# Binder mutations against a PD-(D/E)XK nuclease superfamily protein

Target, a PD-(D/E)XK nuclease superfamily protein from Alphaproteobacteria: MPEFYDQSTCDYQPAAQPYLDAIARGIRDRAAARTFLLKKTEYAQAYAGAEPVWIEQWKKRDSKKSMKCPFWSNYWYEPCQNCDCRIDDSVSMEIDAIFFLRNAELKTLAVHIEMKRDGEGLSIGQAEAYRPRAACYRDKRRVRKTLLAHDHFITVLFCGIGTDIPLAEQHFDSVILHENARKVFPKYPAG

Starting nanobody, numbered sequentially along the chain: QVQLVESGGGLVRTGGSLRLSCAASGSTDSFGDFKWYRQAPGLQREWIATIERDGSTIYASSVEGRFTGSRENEETVYLYLNNLEPEDTAVYYCEVRVWDSHQFYWGQGTQVTVSS

Predicted starting complex, target first:
């Protein structure tokens, strides 16, 4: 299998690669990891047993940037006609990973993932932007070739020491500590 | 500016019931889904219910069958807490999405304490 987060083709921190690879491989390959990902969200029941559609997602990627990572994406968007979903006026944002899960009823859930290593904080304005931008894509106010059509979304933060957990819980649907991810995702970094 | 005010919390005995309410104000846009969360001492915040714009409800497994959400109107929702147990002791928070802007707003919380 090719490496999902190949530094030569993605603009991301090299130190993040082992975390993002473990998350991506776990979600692709392990039902237990997908169950863990959803279990504290409102979609745990509706998407129980849902399958990743990562090949379909990979086929939609912009071939000019990263061809080896099916899950890395950008949130580039302009103001919507009926929507003030941008918290700042000018900042395009990247998301560390986005996955799509499809259930037996053929409904699709977009899972927006941000990962912060120990000692990394959430930037002012960054945390506030994820849920509104995810909602904006779900409501089709901004259509991107790299995103699948979907019915629901969640935002998930993987984080550790130094993260302001109360702040993270205000702005993400789920907050997963590295120590808990290590129990579920194979090869998840020890520290 | 959008404000959410939760109310109806208090002290109740095991097996008792409470009705929480959440009232949103201050927006010219329509209010979308309301969500209820709770946070017990020393624990992370837990989602417990969603009340959609059309009045449809979704519950966490931990409260399903005991808690019932309802929507009075576009601006006000209730959460009926029945058969309360000491483990339900927490601050209960309401969140609303403003429909067109996709902005999310939280209330300050209301305390529920369940005694034996």

Every structure and binding effect described here was computed, not measured in an experiment.

## Trial 1: S101K

S101K was made in CDR3 of the starting nanobody, and its predicted effect was negative. The binder's S101 had touched the target's N82, C83, D84 and C85 only lightly. K101 could not be placed with confidence, so its contacts are unknown. Its positive charge might have suited D84, but the longer side chain was perhaps hard to fit. The starting sequence remained the parent sequence.

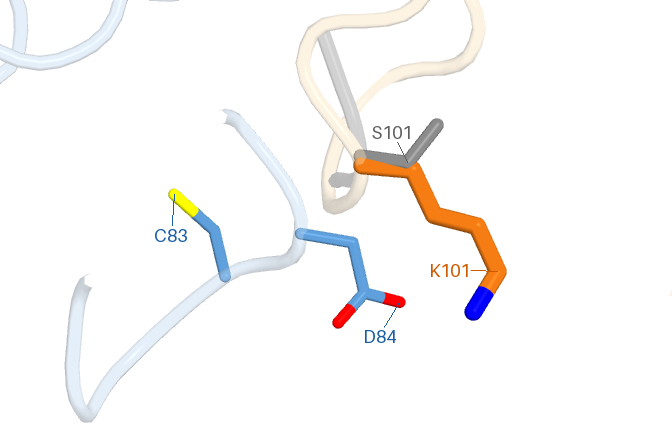
S101K beside target residues C83 and D84, with the old side chain in gray, the new one in orange and the target in blue. These views use one predicted model apiece and draw its polar contacts as dashes; only those that persist from model to model count as bonds in the text.

## Trial 2: S101D

S101D changed the same CDR3 position, again with a negative predicted effect. The small, neutral serine and its light contacts gave way to an acid whose position the model left uncertain. Repulsion between D101 and the target's D84 is a plausible cause. It cannot be the whole story, since K101 carried the opposite charge and also did worse. The parent sequence was unchanged.

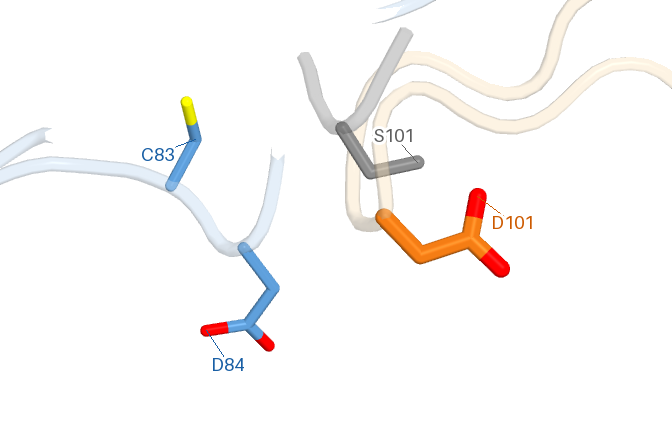
S101D beside target residues C83 and D84.

## Trial 3: D100T/S101E

D100T/S101E altered two neighbors in CDR3, and the predicted effect of the pair was negative. In the parent sequence, D100 formed a salt bridge with the target's R141 and a backbone H-bond to the same residue, while S101 made only slight contacts. No reliable placement emerged for T100 or E101. E101 may have brought unwelcome negative charge near D84, but the pair cannot be separated. The parent sequence stayed in place.

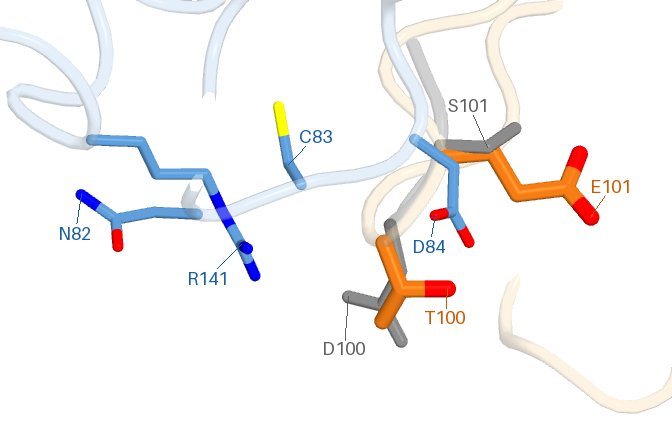
D100T/S101E with target residues N82, C83, D84 and R141.

## Trial 4: S101A/F104Y

S101A/F104Y combined two CDR3 mutations, and a negative effect was predicted. F104 had packed against the target's R131 and P132; S101 had added little. The new contacts of A101 and Y104 could not be resolved. Tyrosine keeps the aromatic ring but adds a polar hydroxyl, which may have suited the packing beside P132 less well. Neither mutation can be blamed alone, and the parent sequence was kept.

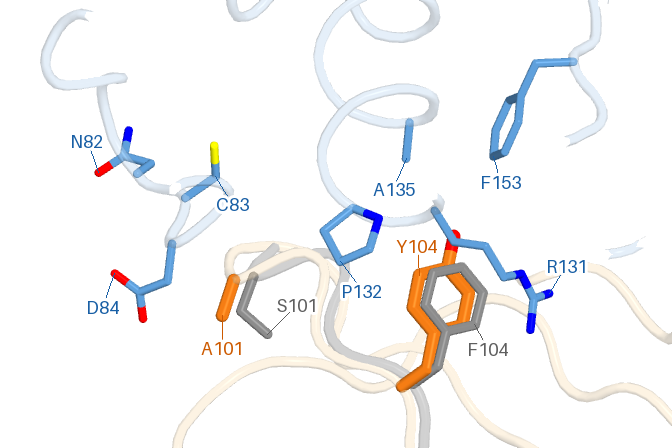
S101A/F104Y with target residues N82, C83, D84, R131, P132, A135 and F153.

## Trial 5: V98D/H102D/Q103R

V98D/H102D/Q103R introduced three charged residues into CDR3, with a negative predicted effect. V98 had no steady contact with the target. H102 packed across C83, C85, P132, A135, C136, D139 and R141 and H-bonded to D139, while the side chain of Q103 H-bonded to the backbone of D84. The model gave no dependable position for the replacements. D102 might have been repelled by D139, though the mutations were not tested separately. The parent sequence did not change.

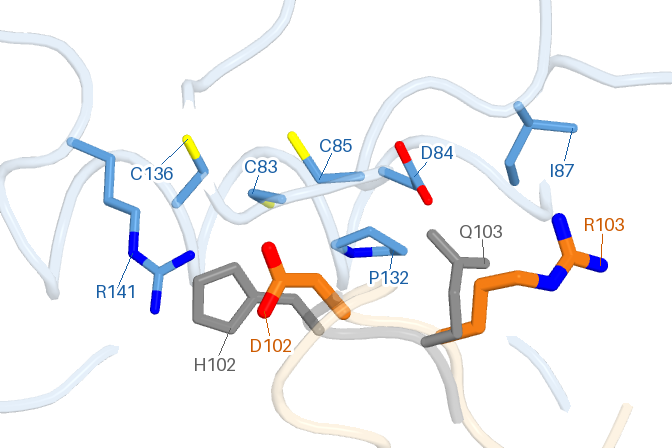
H102D and Q103R, laid onto the earlier design's pose, with target residues C83, D84, C85, I87, P132, C136 and R141.

## Trial 6: D100Q

D100Q replaced an acid in CDR3 with a neutral amide, and the predicted effect was positive. The salt bridge between D100 and the target's R141 disappeared, while the backbone H-bond to R141 remained. Losing a salt bridge would not ordinarily be expected to help, and the contacts do not explain the gain. D100Q was carried forward into the new parent sequence.

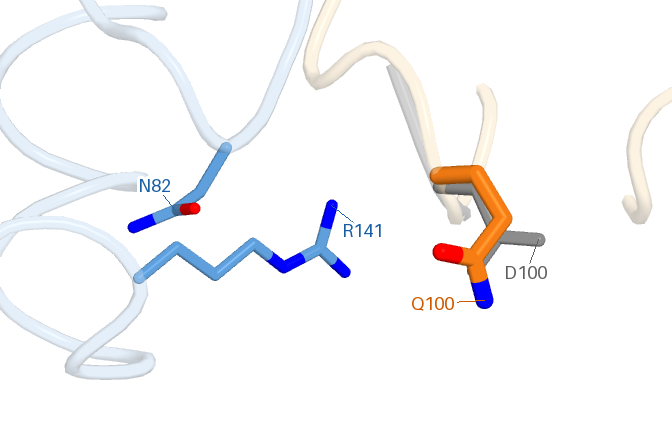
D100Q with target residues N82 and R141.

## Trial 7: R97F/W99K/Q103L

R97F/W99K/Q103L changed three CDR3 residues, and together they had a positive predicted effect. R97 had formed a salt bridge with the target's D139 but lay close to the like-charged R138; F97 packed on A135 instead. W99 had made slight contact with R141, whereas K99 gained a backbone H-bond to it. Q103 gave up its H-bond to the backbone of D84, and L103 packed on D84 and P132. H102 lost its packing on P132. Added apolar contact may have helped, but no single mutation can be credited. All three joined the parent sequence.

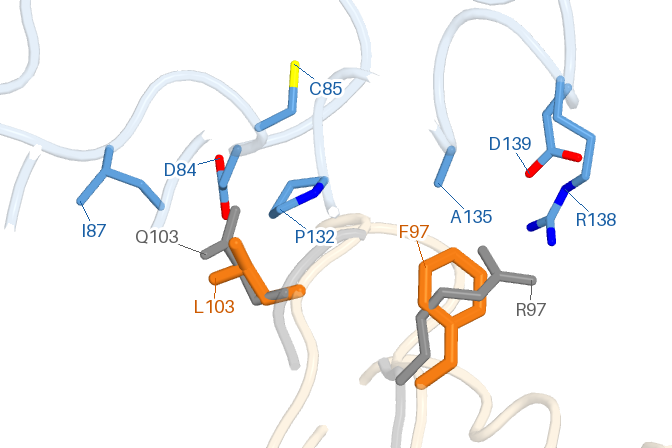
R97F and Q103L with target residues D84, C85, I87, P132, A135, R138 and D139.

## Trial 8: S101V/L103R/F104Y

S101V/L103R/F104Y was tested on the updated parent sequence, and its predicted effect was strongly negative. There, S101 packed on the target's D84 and shared a backbone-to-backbone H-bond with it, L103 packed on D84 and P132, and F104 packed on R131, P132 and A135. The variant's own contacts remained unclear. Replacing apolar L103 with a charged arginine may have cost packing at P132, although the three effects are entangled. The parent sequence was retained.

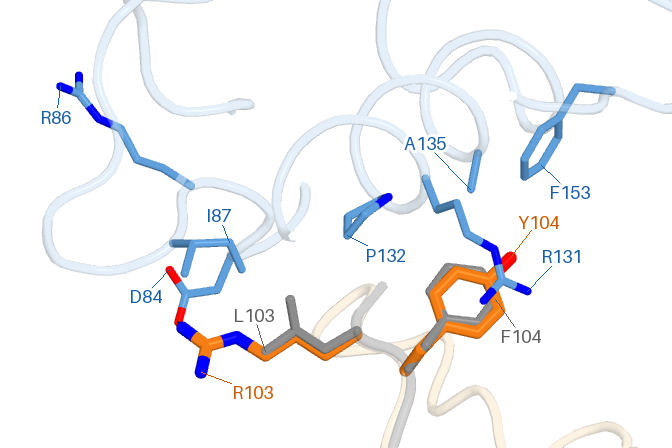
L103R and F104Y with target residues D84, R86, I87, R131, P132, A135 and F153.

## Trial 9: K35R/S101L

K35R/S101L paired a CDR1 mutation with one in CDR3, and a large negative effect was predicted. K35 formed a salt bridge with the target's E42 while lying near the like-charged R131; S101 held its backbone H-bond to D84. Neither new residue was placed convincingly. Arginine keeps the positive charge, so the bulkier, apolar L101 is a possible cause, but not a proven one. The parent sequence stood.

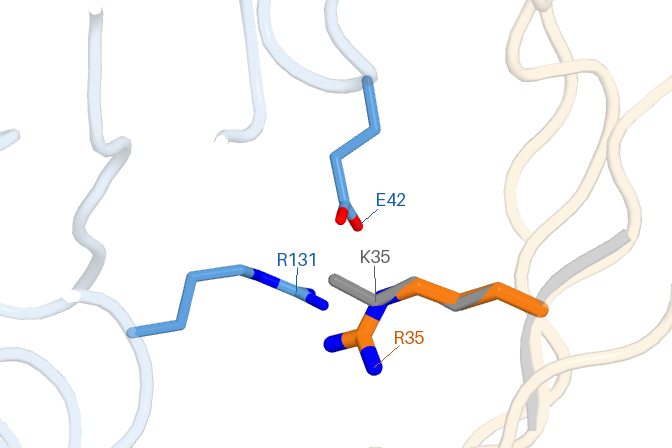
K35R, laid onto the earlier design's pose, with target residues E42 and R131.

## Trial 10: Y59F/S101T/F104K

Y59F/S101T/F104K spanned CDR2 and CDR3, and the predicted effect was strongly negative. Y59 had made a backbone H-bond to the target's Q45, S101 had bonded to D84, and F104 had packed on R131, P132 and A135. The model could not settle how the variant sat. K104 would have replaced an aromatic ring with a positive charge near R131, a likely source of repulsion, but the other mutations may also have contributed. The parent sequence was left as it was.

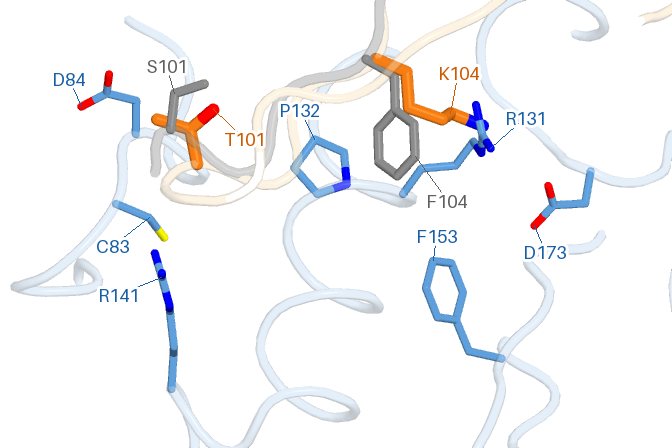
S101T and F104K, laid onto the earlier design's pose, with target residues C83, D84, R131, P132, R141, F153 and D173.

## Trial 11: Q100E/H102R

Q100E/H102R changed two CDR3 residues, with a negative predicted effect. This time the contacts were resolved. Q100 had made a backbone H-bond to the target's R141, but E100 only grazed N82, C83 and R141. R102 exchanged the histidine's H-bond to D139 for a salt bridge, lost the packing on C83 and placed its positive charge near R141. That like-charge contact may have offset the new salt bridge. The pair was not carried forward.

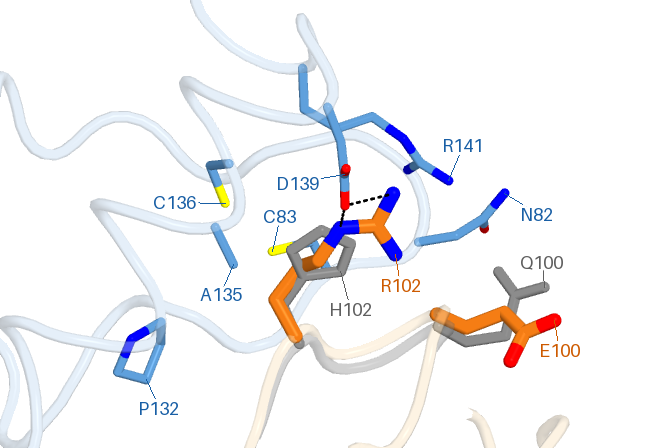
Q100E/H102R with target residues N82, C83, P132, A135, C136, D139 and R141.

## Trial 12: T50E/F104V

T50E/F104V joined a CDR2 mutation to one in CDR3, and the predicted effect was negative by a large margin. T50 had H-bonded to the target's E42, and F104 had packed on R131, P132 and A135. No trustworthy contacts were available for E50 or V104. An acid at position 50 would probably have been repelled by E42, but the smaller, non-aromatic V104 could also have mattered. The parent sequence held.

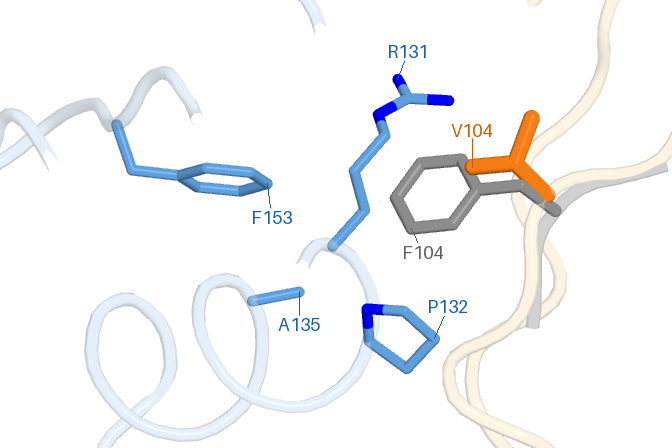
F104V, laid onto the earlier design's pose, with target residues R131, P132, A135 and F153.

## Trial 13: H102K

H102K tested this CDR3 position alone, and its predicted effect was negative. H102 had packed on the target's C83, A135, C136, D139 and R141 and H-bonded to D139. K102 kept that packing, added C85 and formed a salt bridge with D139, but it also set a positive charge close to R141. Repulsion there may have outweighed the gains. H102 remained in the parent sequence.

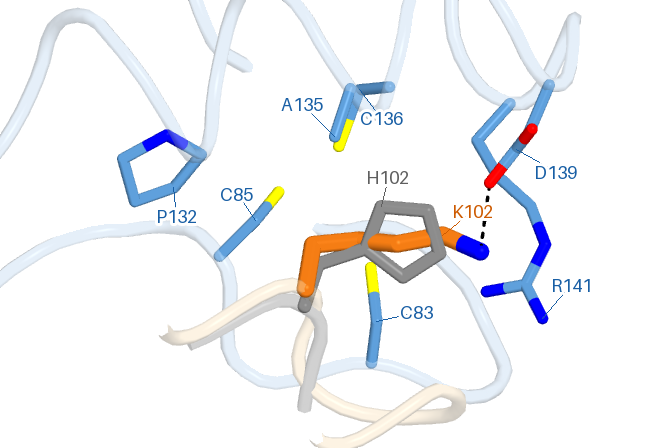
H102K with target residues C83, C85, P132, A135, C136, D139 and R141.

## Trial 14: I58V/H102M/F104P

I58V/H102M/F104P covered CDR2 and CDR3, and its predicted effect was strongly negative. I58 had only brushed the target's E42, while H102 had H-bonded to D139 and F104 had packed on R131, P132 and A135. Contacts for the new side chains could not be read reliably. Proline lacks the aromatic ring of F104, which may have weakened packing, though the mutations were not separated. The parent sequence was not altered.

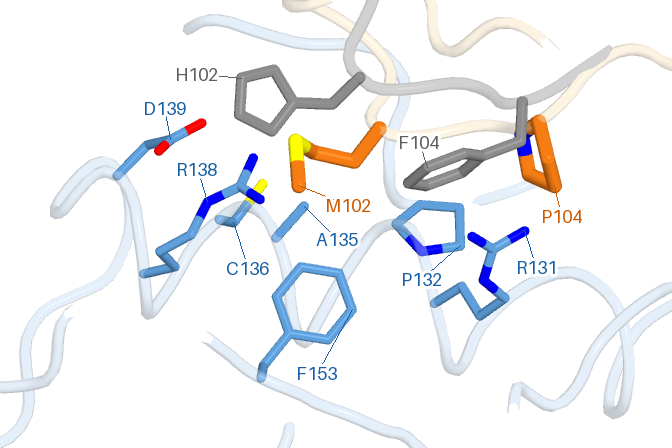
H102M and F104P, laid onto the earlier design's pose, with target residues R131, P132, A135, C136, R138 and D139, and F153.

## Trial 15: D54S/Q100N

D54S/Q100N combined CDR2 and CDR3 mutations, and the predicted effect was strongly positive. Neither D54 nor S54 had a steady contact with the target. Q100 and N100 both made a backbone H-bond to R141. The contacts at these positions therefore do not explain the gain, and the two contributions cannot be divided. Both mutations entered the parent sequence.

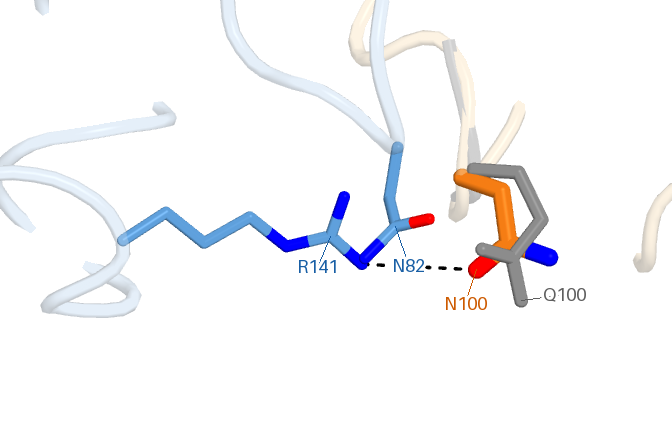
Q100N with target residues N82 and R141.

## The best design

The best design was the one from trial 15, carrying D54S, R97F, W99K, D100N and Q103L. Relative to the starting nanobody, its predicted effect was strongly positive.

Final nanobody: QVQLVESGGGLVRTGGSLRLSCAASGSTDSFGDFKWYRQAPGLQREWIATIERSGSTIYASSVEGRFTGSRENEETVYLYLNNLEPEDTAVYYCEVFVKNSHLFYWGQGTQVTVSS

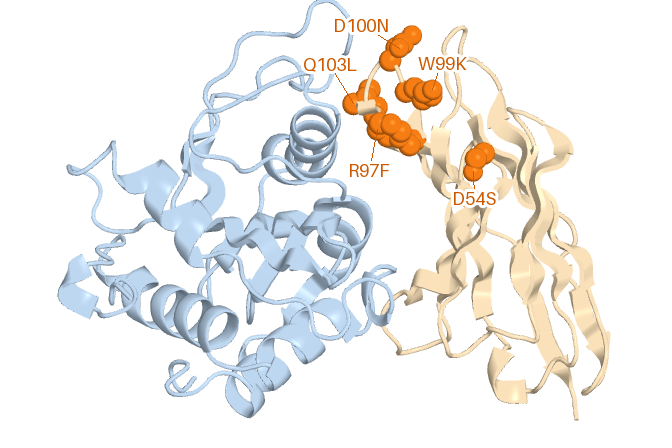
The whole final complex, with the target in pale blue, the binder in pale orange and the side chains that differ from the start as orange spheres.

## What this target wants from a binder

The predictions favor a CDR3 that combines apolar packing with well-placed polar contacts. At position 104, phenylalanine packs on the target's R131 and P132. Tyrosine, lysine, valine and proline all appeared in worse variants, but always with other mutations. F97 and L103 offer apolar contact with A135 and P132, although their benefit was seen only together with K99. Arginine at 103 appeared only in worse combinations.

Position 102 favors histidine, which bonds to D139 without the full positive charge that lysine brings near R141. Position 101 favors small, neutral serine: lysine and aspartate each did worse alone, and every other replacement did worse in combination. At position 100, glutamine improved on aspartate by itself. Asparagine did well alongside S54, so its own share is uncertain.

Outside these positions, K35 and T50 engage E42, and E95 pairs with R131. Q44 and R45 meet E169, W47 packs on T41 and E42, and W106 contacts Q170. E95 and these framework residues were never varied, so their importance is inferred from contacts alone. The predictions favor keeping them, and avoiding added positive charge near R141 or R131 and added acid near E42 or D84.